# Nanobody design against a bacterial SnoaL-like domain-containing protein

Target sequence: MDNQLPVDKFVEIYQQLDSTNLDLLSDIYCDNIQFIDPMHEINGIVELRRYFANLYSNVKHCQFDISDSFNSGNNAFIYWTMHYAHPKLSSGKTISVEGHSKLIFENGKIIKHRDYFNVGELLYKHIPLLGSVIKLIDKRAG

Starting nanobody, numbered sequentially along the chain: DVQLQESGGGLVQAGGSLRLSCAASGSVSKLYLMGWWRQAPGKEREFVARILRSGSTELADSVKGRFTISIDSAENTLALQMNRLKPEDTAVYYCFAIGRRRYWGQGTQVTVSS

This is the structural model for those sequences.
Amino acid sequence: MDNQLPVDKFVEIYQQLDSTNLDLLSDIYCDNIQFIDPMHEINGIVELRRYFANLYSNVKHCQFDISDSFNSGNNAFIYWTMHYAHPKLSSGKTISVEGHSKLIFENGKIIKHRDYFNVGELLYKHIPLLGSVIKLIDKRAG
Amino acid sequence: DVQLQESGGGLVQAGGSLRLSCAASGSVSKLYLMGWWRQAPGKEREFVARILRSGSTELADSVKGRFTISIDSAENTLALQMNRLKPEDTAVYYCFAIGRRRYWGQGTQVTVSS
Repeated sequence: MDNQLPVDKFVEIYQQLDSTNLDLLSDIYCDNIQFIDPMHEINGIVELRRYFANLYSNVKHCQFDISDSFNSGNNAFIYWTMHYAHPKLSSGKTISVEGHSKLIFENGKIIKHRDYFNVGELLYKHIPLLGSVIKLIDKRAG
Repeated sequence: DVQLQESGGGLVQAGGSLRLSCAASGSVSKLYLMGWWRQAPGKEREFVARILRSGSTELADSVKGRFTISIDSAENTLALQMNRLKPEDTAVYYCFAIGRRRYWGQGTQVTVSS
């Protein structure tokens, strides 16, 4: 859609993502996307799709609620809460993690995506996205 | 799910004003934005305006300074105040919302006579 703000398209795609439609990531990300969070760096759309596939395979559901966004030039900033349930982490309770993202656009698609969230909350809640870090902490605790 | 119903369209002379409304019902608490698109005869649907729950707005350059978007949270009703209307504003105006997916209303006709 020619007139839609790229940030609004990003939000639209993210709020409908699940394990069956990850090809939609190519509608919002450049092939050479650099995706960064506090614990990971993922380069390229193929690796990003694999990352998301692994995420969704480990949860019963995952939903992003995006509460606000701002844009300036080729940059956008997105404020979100991720809601998910993992069969082994709770008796059906939804876990919520707050965070935000910086997005850099090139030709209407994201070339760089950086997530910011509280790593302590993620580590304590055993969120699957940080499974390798959670395993390291579990080994040290035992 | 979300249902959207537009109202307030009609015929108006150039330079006049019109106020569109869009009533939202269903699972409205999870909406990220509400807004308006329009489609003139023989043209693609184009963005007009949208508003976030924070109150942050974006309007297309072609309508900035003439149109105002607002939401009545008590009634979950989106409004588009259209001032200084031009014949080029003639179109079917669609309410839309983004939540879990994109939702569209059925449209309301706005006709601006010269």

All structures here are predictions, and the binding outcomes are computed from their interfaces rather than measured.

## CDR1 and CDR2

The first mutant is Y32F. The binder's Y32, in CDR1, hydrogen-bonds to target D8 and S69 and rests against D8, V11 and I66. The Y32F variant is predicted to be a much weaker binder than the starting design, which remains the baseline. No reliable pose emerges. Phenylalanine lacks only the hydroxyl, so that group's hydrogen bonds probably anchor the ring.

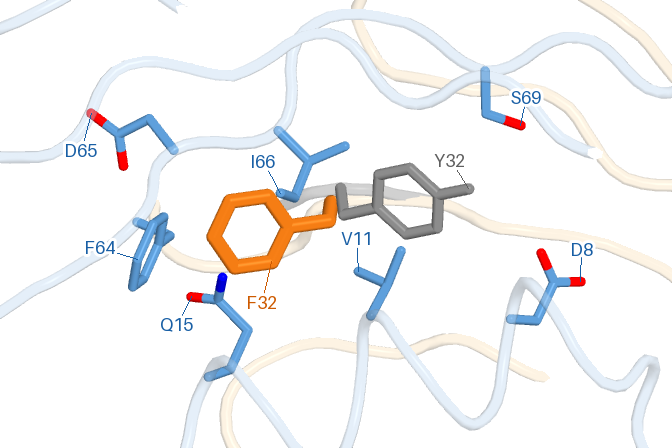
Y32F near target D8, V11, I66 and S69, with the old side chain gray, the new one orange and target residues blue. Throughout, dashed lines are the polar contacts of just the one model drawn; the discussion ignores those that don't recur across predictions.

E58H changes a CDR2 glutamate that lies against target L5. If this change were made, binding would be expected to improve, so it enters the baseline. H58 keeps the L5 contact while the pose shifts: binder F47 reaches target Q4, and binder R100 forms a salt bridge with target D65. A largely uncharged ring may suit leucine better than a carboxylate does.

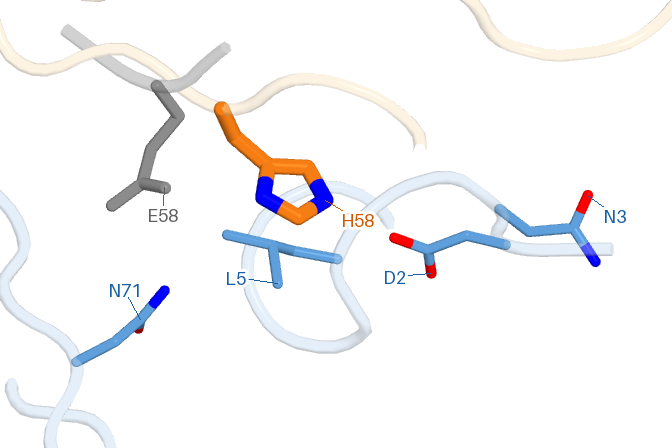
E58H near target D2, N3 and L5.

Next comes L33I+R50P+L52I+F96Y. Binder L33 in CDR1 touches target D8, and R50 in CDR2 forms a salt bridge with it. Binder L52 grazes target S69, while F96 in CDR3 has no stable contact. With these changes in place, predicted binding is far weaker than for the baseline. The complex has no dependable pose. R50P is a plausible culprit, since proline removes the charge and restricts the backbone, but the mutant does not isolate it.

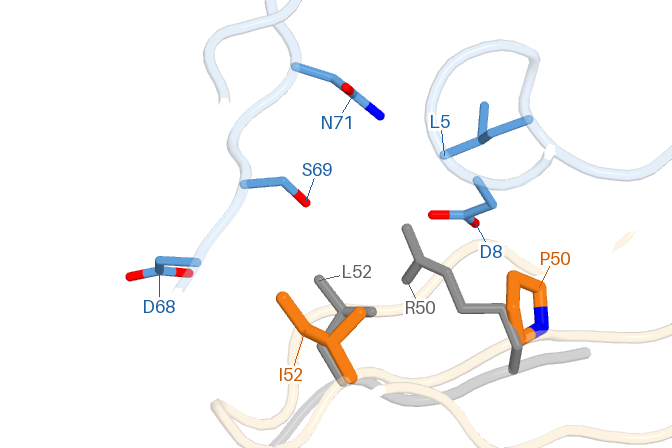
R50P and L52I overlaid on the earlier pose, near target D8, D68 and S69.

K30Y replaces a CDR1 lysine that forms a salt bridge with target D65. This variant is predicted to bind more strongly than the baseline, and the change is kept. Y30 now lies against D65. Its broad ring may offer more than the flexible lysine's ion pair, especially as binder R100 already supplies D65 with a positive partner.

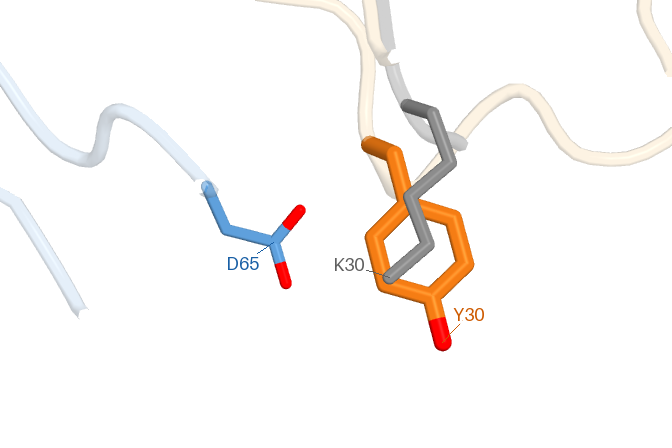
K30Y beside target D65.

## CDR3 and the contacts around target L5 and D8

I98K alters a CDR3 isoleucine that sits against target E12. The predicted result is a far poorer binder than the baseline. No trustworthy pose is found, although lysine could in principle pair with glutamate. The position may need compact nonpolar bulk more than an opposite charge.

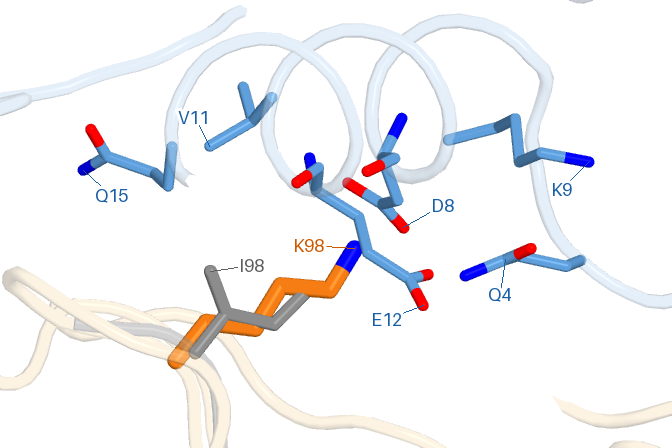
I98K overlaid on the earlier pose, near target D8, V11 and E12.

H58K returns to CDR2, where the binder's histidine touches target L5 and now also hydrogen-bonds to the backbone of target N3. The H58K variant is modelled as a much weaker binder than the baseline. The nanobody docks differently, with K58 bonding to the backbone of target S19 and touching T20. A long, charged side chain seems a poor partner for the L5 patch.

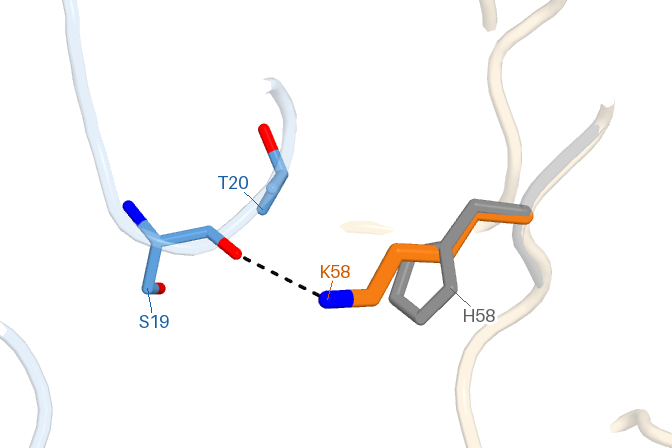
H58K near target S19 and T20, with the old binder overlaid on the new pose.

Y32H+I98L+R100Y+R101H spans CDR1 and CDR3. Binder Y32 bonds to target D8 and S69, and I98 meets target E12. Binder R100 touches target Q63 and pairs with D65, while R101 only brushes target Q15. If these changes were made, predicted binding would be severely compromised. The prediction settles on no clear pose. Losing the tyrosine hydroxyl could be enough, judging by Y32F, but the individual effects cannot be separated.

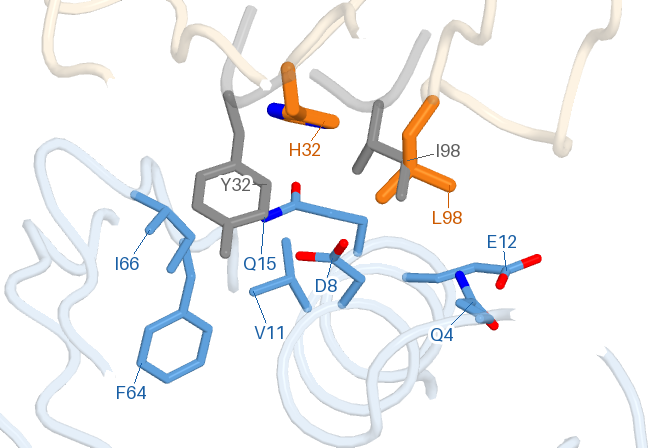
Y32H and I98L near target D8, V11, E12 and I66.

Y30F+L33D+R101I+R102L involves the same loops. Binder Y30 contacts target D65, L33 contacts D8, R101 skims Q15, and R102 makes a salt bridge with E12. With this set in place, expected binding falls far below the baseline. No convincing pose results. L33D would put an acid beside target D8 and R102L removes an ion pair, so either might contribute.

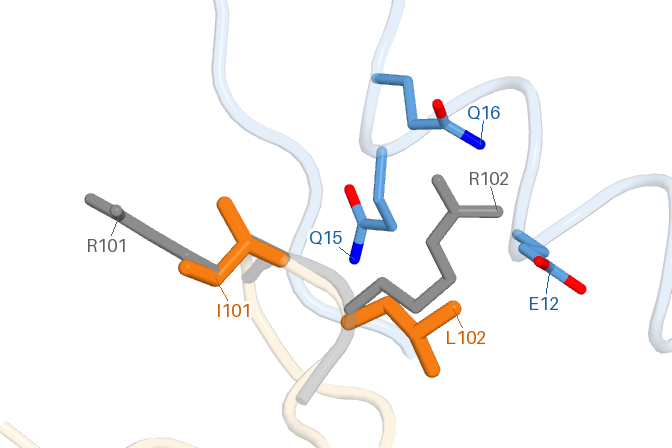
R102L and R101I overlaid on the earlier pose, near target E12, Q15 and Q16.

Y32L revisits the binder tyrosine that bonds to target D8 and S69 and leans on V11 and I66. This variant is expected to show much weaker binding than the baseline. It yields no reliable pose. Leucine could suit the nonpolar neighbors, but it offers neither the ring's reach nor the hydroxyl's bonds.

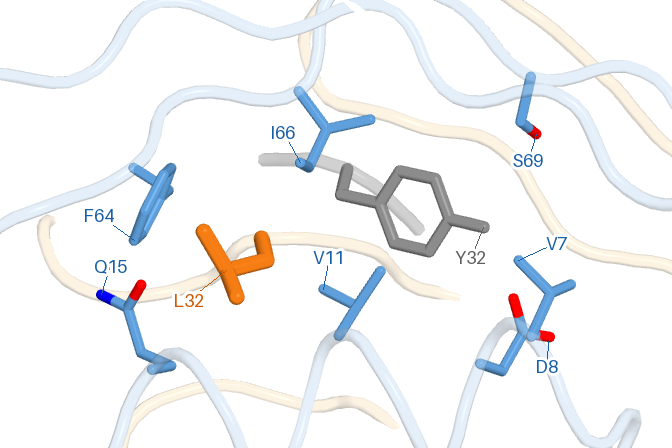
Y32L near target D8, V11, I66 and S69.

H58Y+F96T+G99A+R102K combines a CDR2 change with changes in CDR3. Binder H58 contacts target N3 and L5, and F96 just reaches target E12. The binder's G99 backbone bonds to target Q15, and R102 pairs with target E12. This mutant is modelled as a better binder than the baseline, and all four changes carry forward.

Y58 retains L5 without the N3 bond, T96 makes no lasting contact, and A99 and K102 preserve their predecessors' interactions. Elsewhere, binder Y30 gains target Q63 and H83, and binder L52 settles against target S69, while binder R100 loses its bridge to target D65. A closer overall fit may explain the gain, but no single change can take the credit.

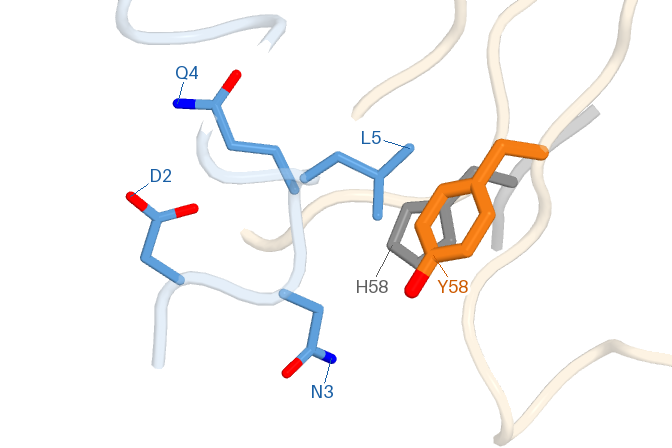
H58Y near target N3, Q4 and L5.

## The target strand from Q63 to S69

Y30I changes the CDR1 ring that now covers target Q63, D65 and H83. The Y30I variant is predicted to be a weaker binder than the baseline. I30 hardly reaches D65. Binder R100 regains its bridge to target D65, but binder L52 loses target S69, and binder R53 loses D65 and S67. Isoleucine is probably too small to span this surface and keep neighboring CDR2 seated.

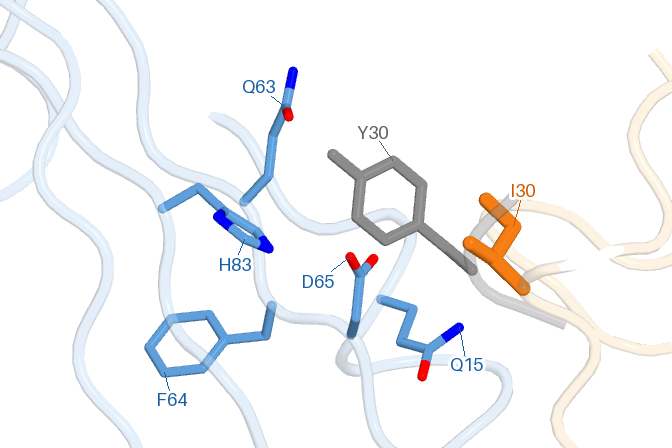
Y30I near target Q63, D65 and H83.

Y32K puts lysine in place of the binder tyrosine set among target D8, V11, I66 and S69. If this change were made, binding would be expected to suffer greatly. No credible pose appears. A possible ion pair with D8 apparently cannot replace a rigid ring tipped with a hydroxyl, consistent with the other changes here.

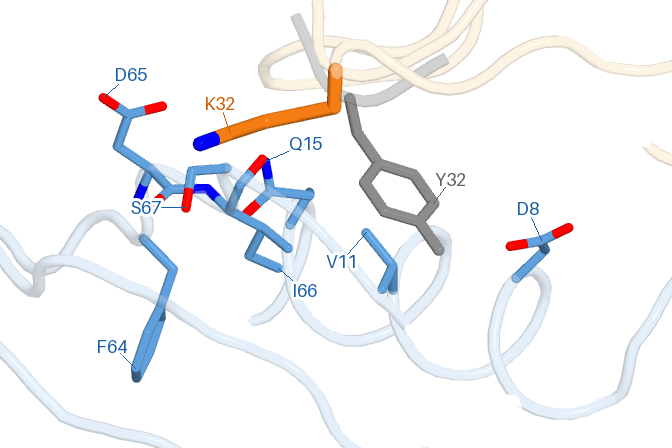
Y32K overlaid on the earlier pose, near target D8, V11 and I66.

L52I swaps the CDR2 leucine resting on target S69 for its isomer. With L52I in place, computed binding is weaker than for the baseline. I52 makes only glancing contact with target D8, D68 and S69. Binder Y30 also loses target H83, and binder Y32 no longer lies closely against target D8. Branching nearer the backbone may disturb the fit along the strand.

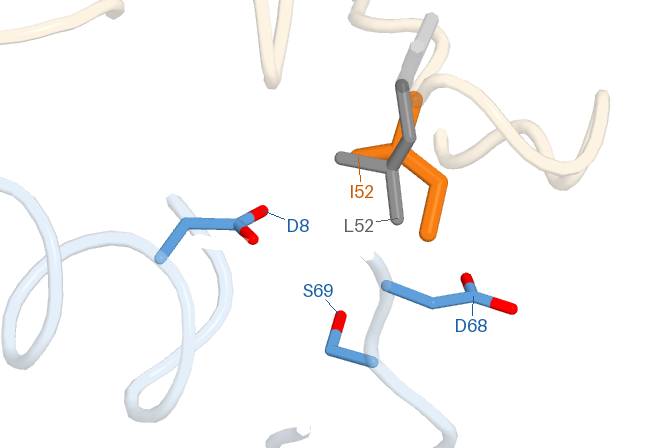
L52I near target D8, D68 and S69.

In Y30K+Y58K+T96F+K102R, binder positions 30, 96 and 102 revert to their starting residues. Beforehand, Y30 covers target Q63, D65 and H83, Y58 touches L5, T96 has no consistent partner, and K102 pairs with E12. This variant is predicted to bind far more weakly than the baseline. The pose changes: binder K30 meets target Q4, K58 meets S19 and T20, and R102 bonds through backbone to Q16 and pairs with D18. Binder F96 remains unengaged. H58K alone produces the same S19 and T20 contacts, which points to lysine at 58 as a likely cause.

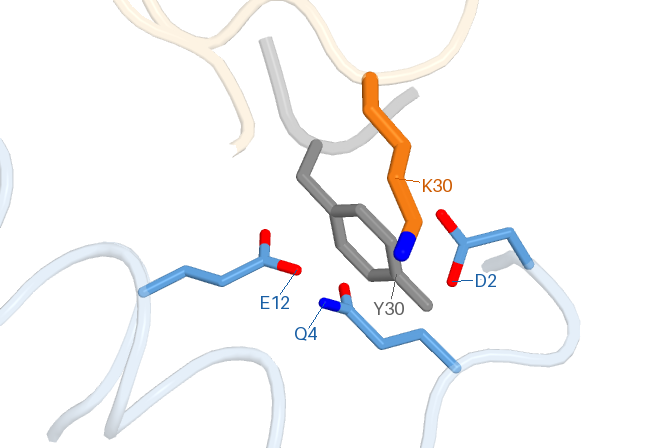
Y30K near target D2, Q4 and E12, with the old binder overlaid on the new pose.

R53Q changes a CDR2 arginine that forms a salt bridge with target D65 and lies along S67. The mutant is expected to be a much poorer binder than the baseline. No firm pose is obtained. Glutamine is shorter and neutral, and with binder K30 replaced and R100 no longer paired there, it probably leaves target D65 without a positive partner.

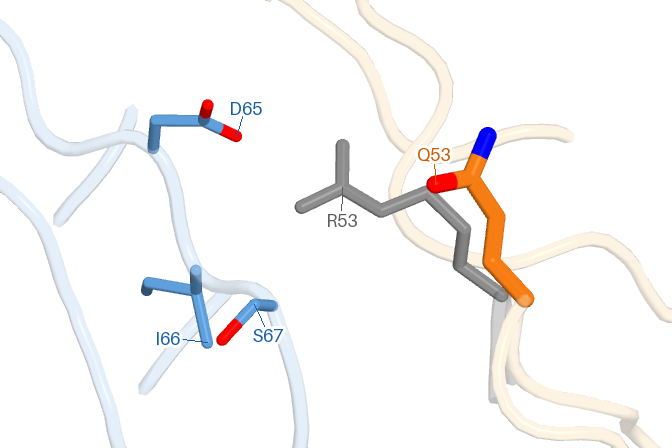
R53Q overlaid on the earlier pose, near target D65, I66 and S67.

## The whole interface

The best design is the H58Y+F96T+G99A+R102K mutant, which differs from the start by K30Y+E58Y+F96T+G99A+R102K. It has a confidently modelled interface and is predicted to bind far better than the starting nanobody.

Final sequence: DVQLQESGGGLVQAGGSLRLSCAASGSVSYLYLMGWWRQAPGKEREFVARILRSGSTYLADSVKGRFTISIDSAENTLALQMNRLKPEDTAVYYCTAIARRKYWGQGTQVTVSS

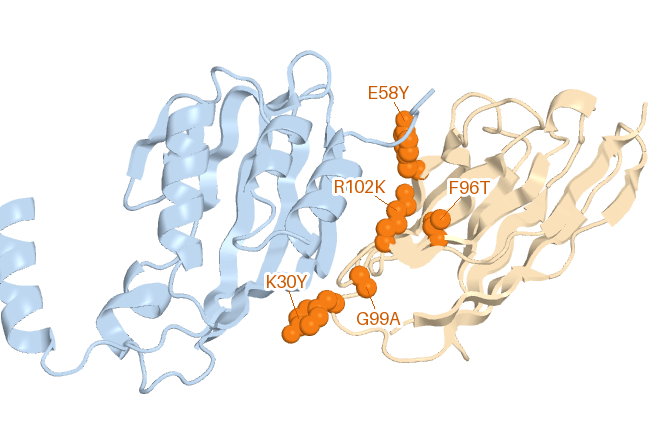
The final complex, with the target pale blue, the binder pale orange and side chains that differ from the start as orange spheres.

The predictions favor tyrosine at binder position 32, with its ring against target V11 and I66 and its hydroxyl bonding to D8 and S69. They also favor a broad ring at 30 over target Q63, D65 and H83, and histidine or tyrosine at 58 beside target L5. Leucine suits position 52 against target S69, and isoleucine suits 98 against target E12.

The favored design meets the target's acids with positive side chains: R53 for D65, R50 for D8 and lysine at 102 for E12, where arginine also pairs. Only R53 is tested alone. Hydrogen bonds from binder S54 to target D68, the A99 backbone to Q15 and R100 to Q63 extend the interface.

The predictions argue against replacing Y32 or R53, using isoleucine at 30 or 52, and placing lysine at 32, 58 or 98. A nearby acid on this target is not reason enough to add a positive charge where a ring or nonpolar side chain already fits.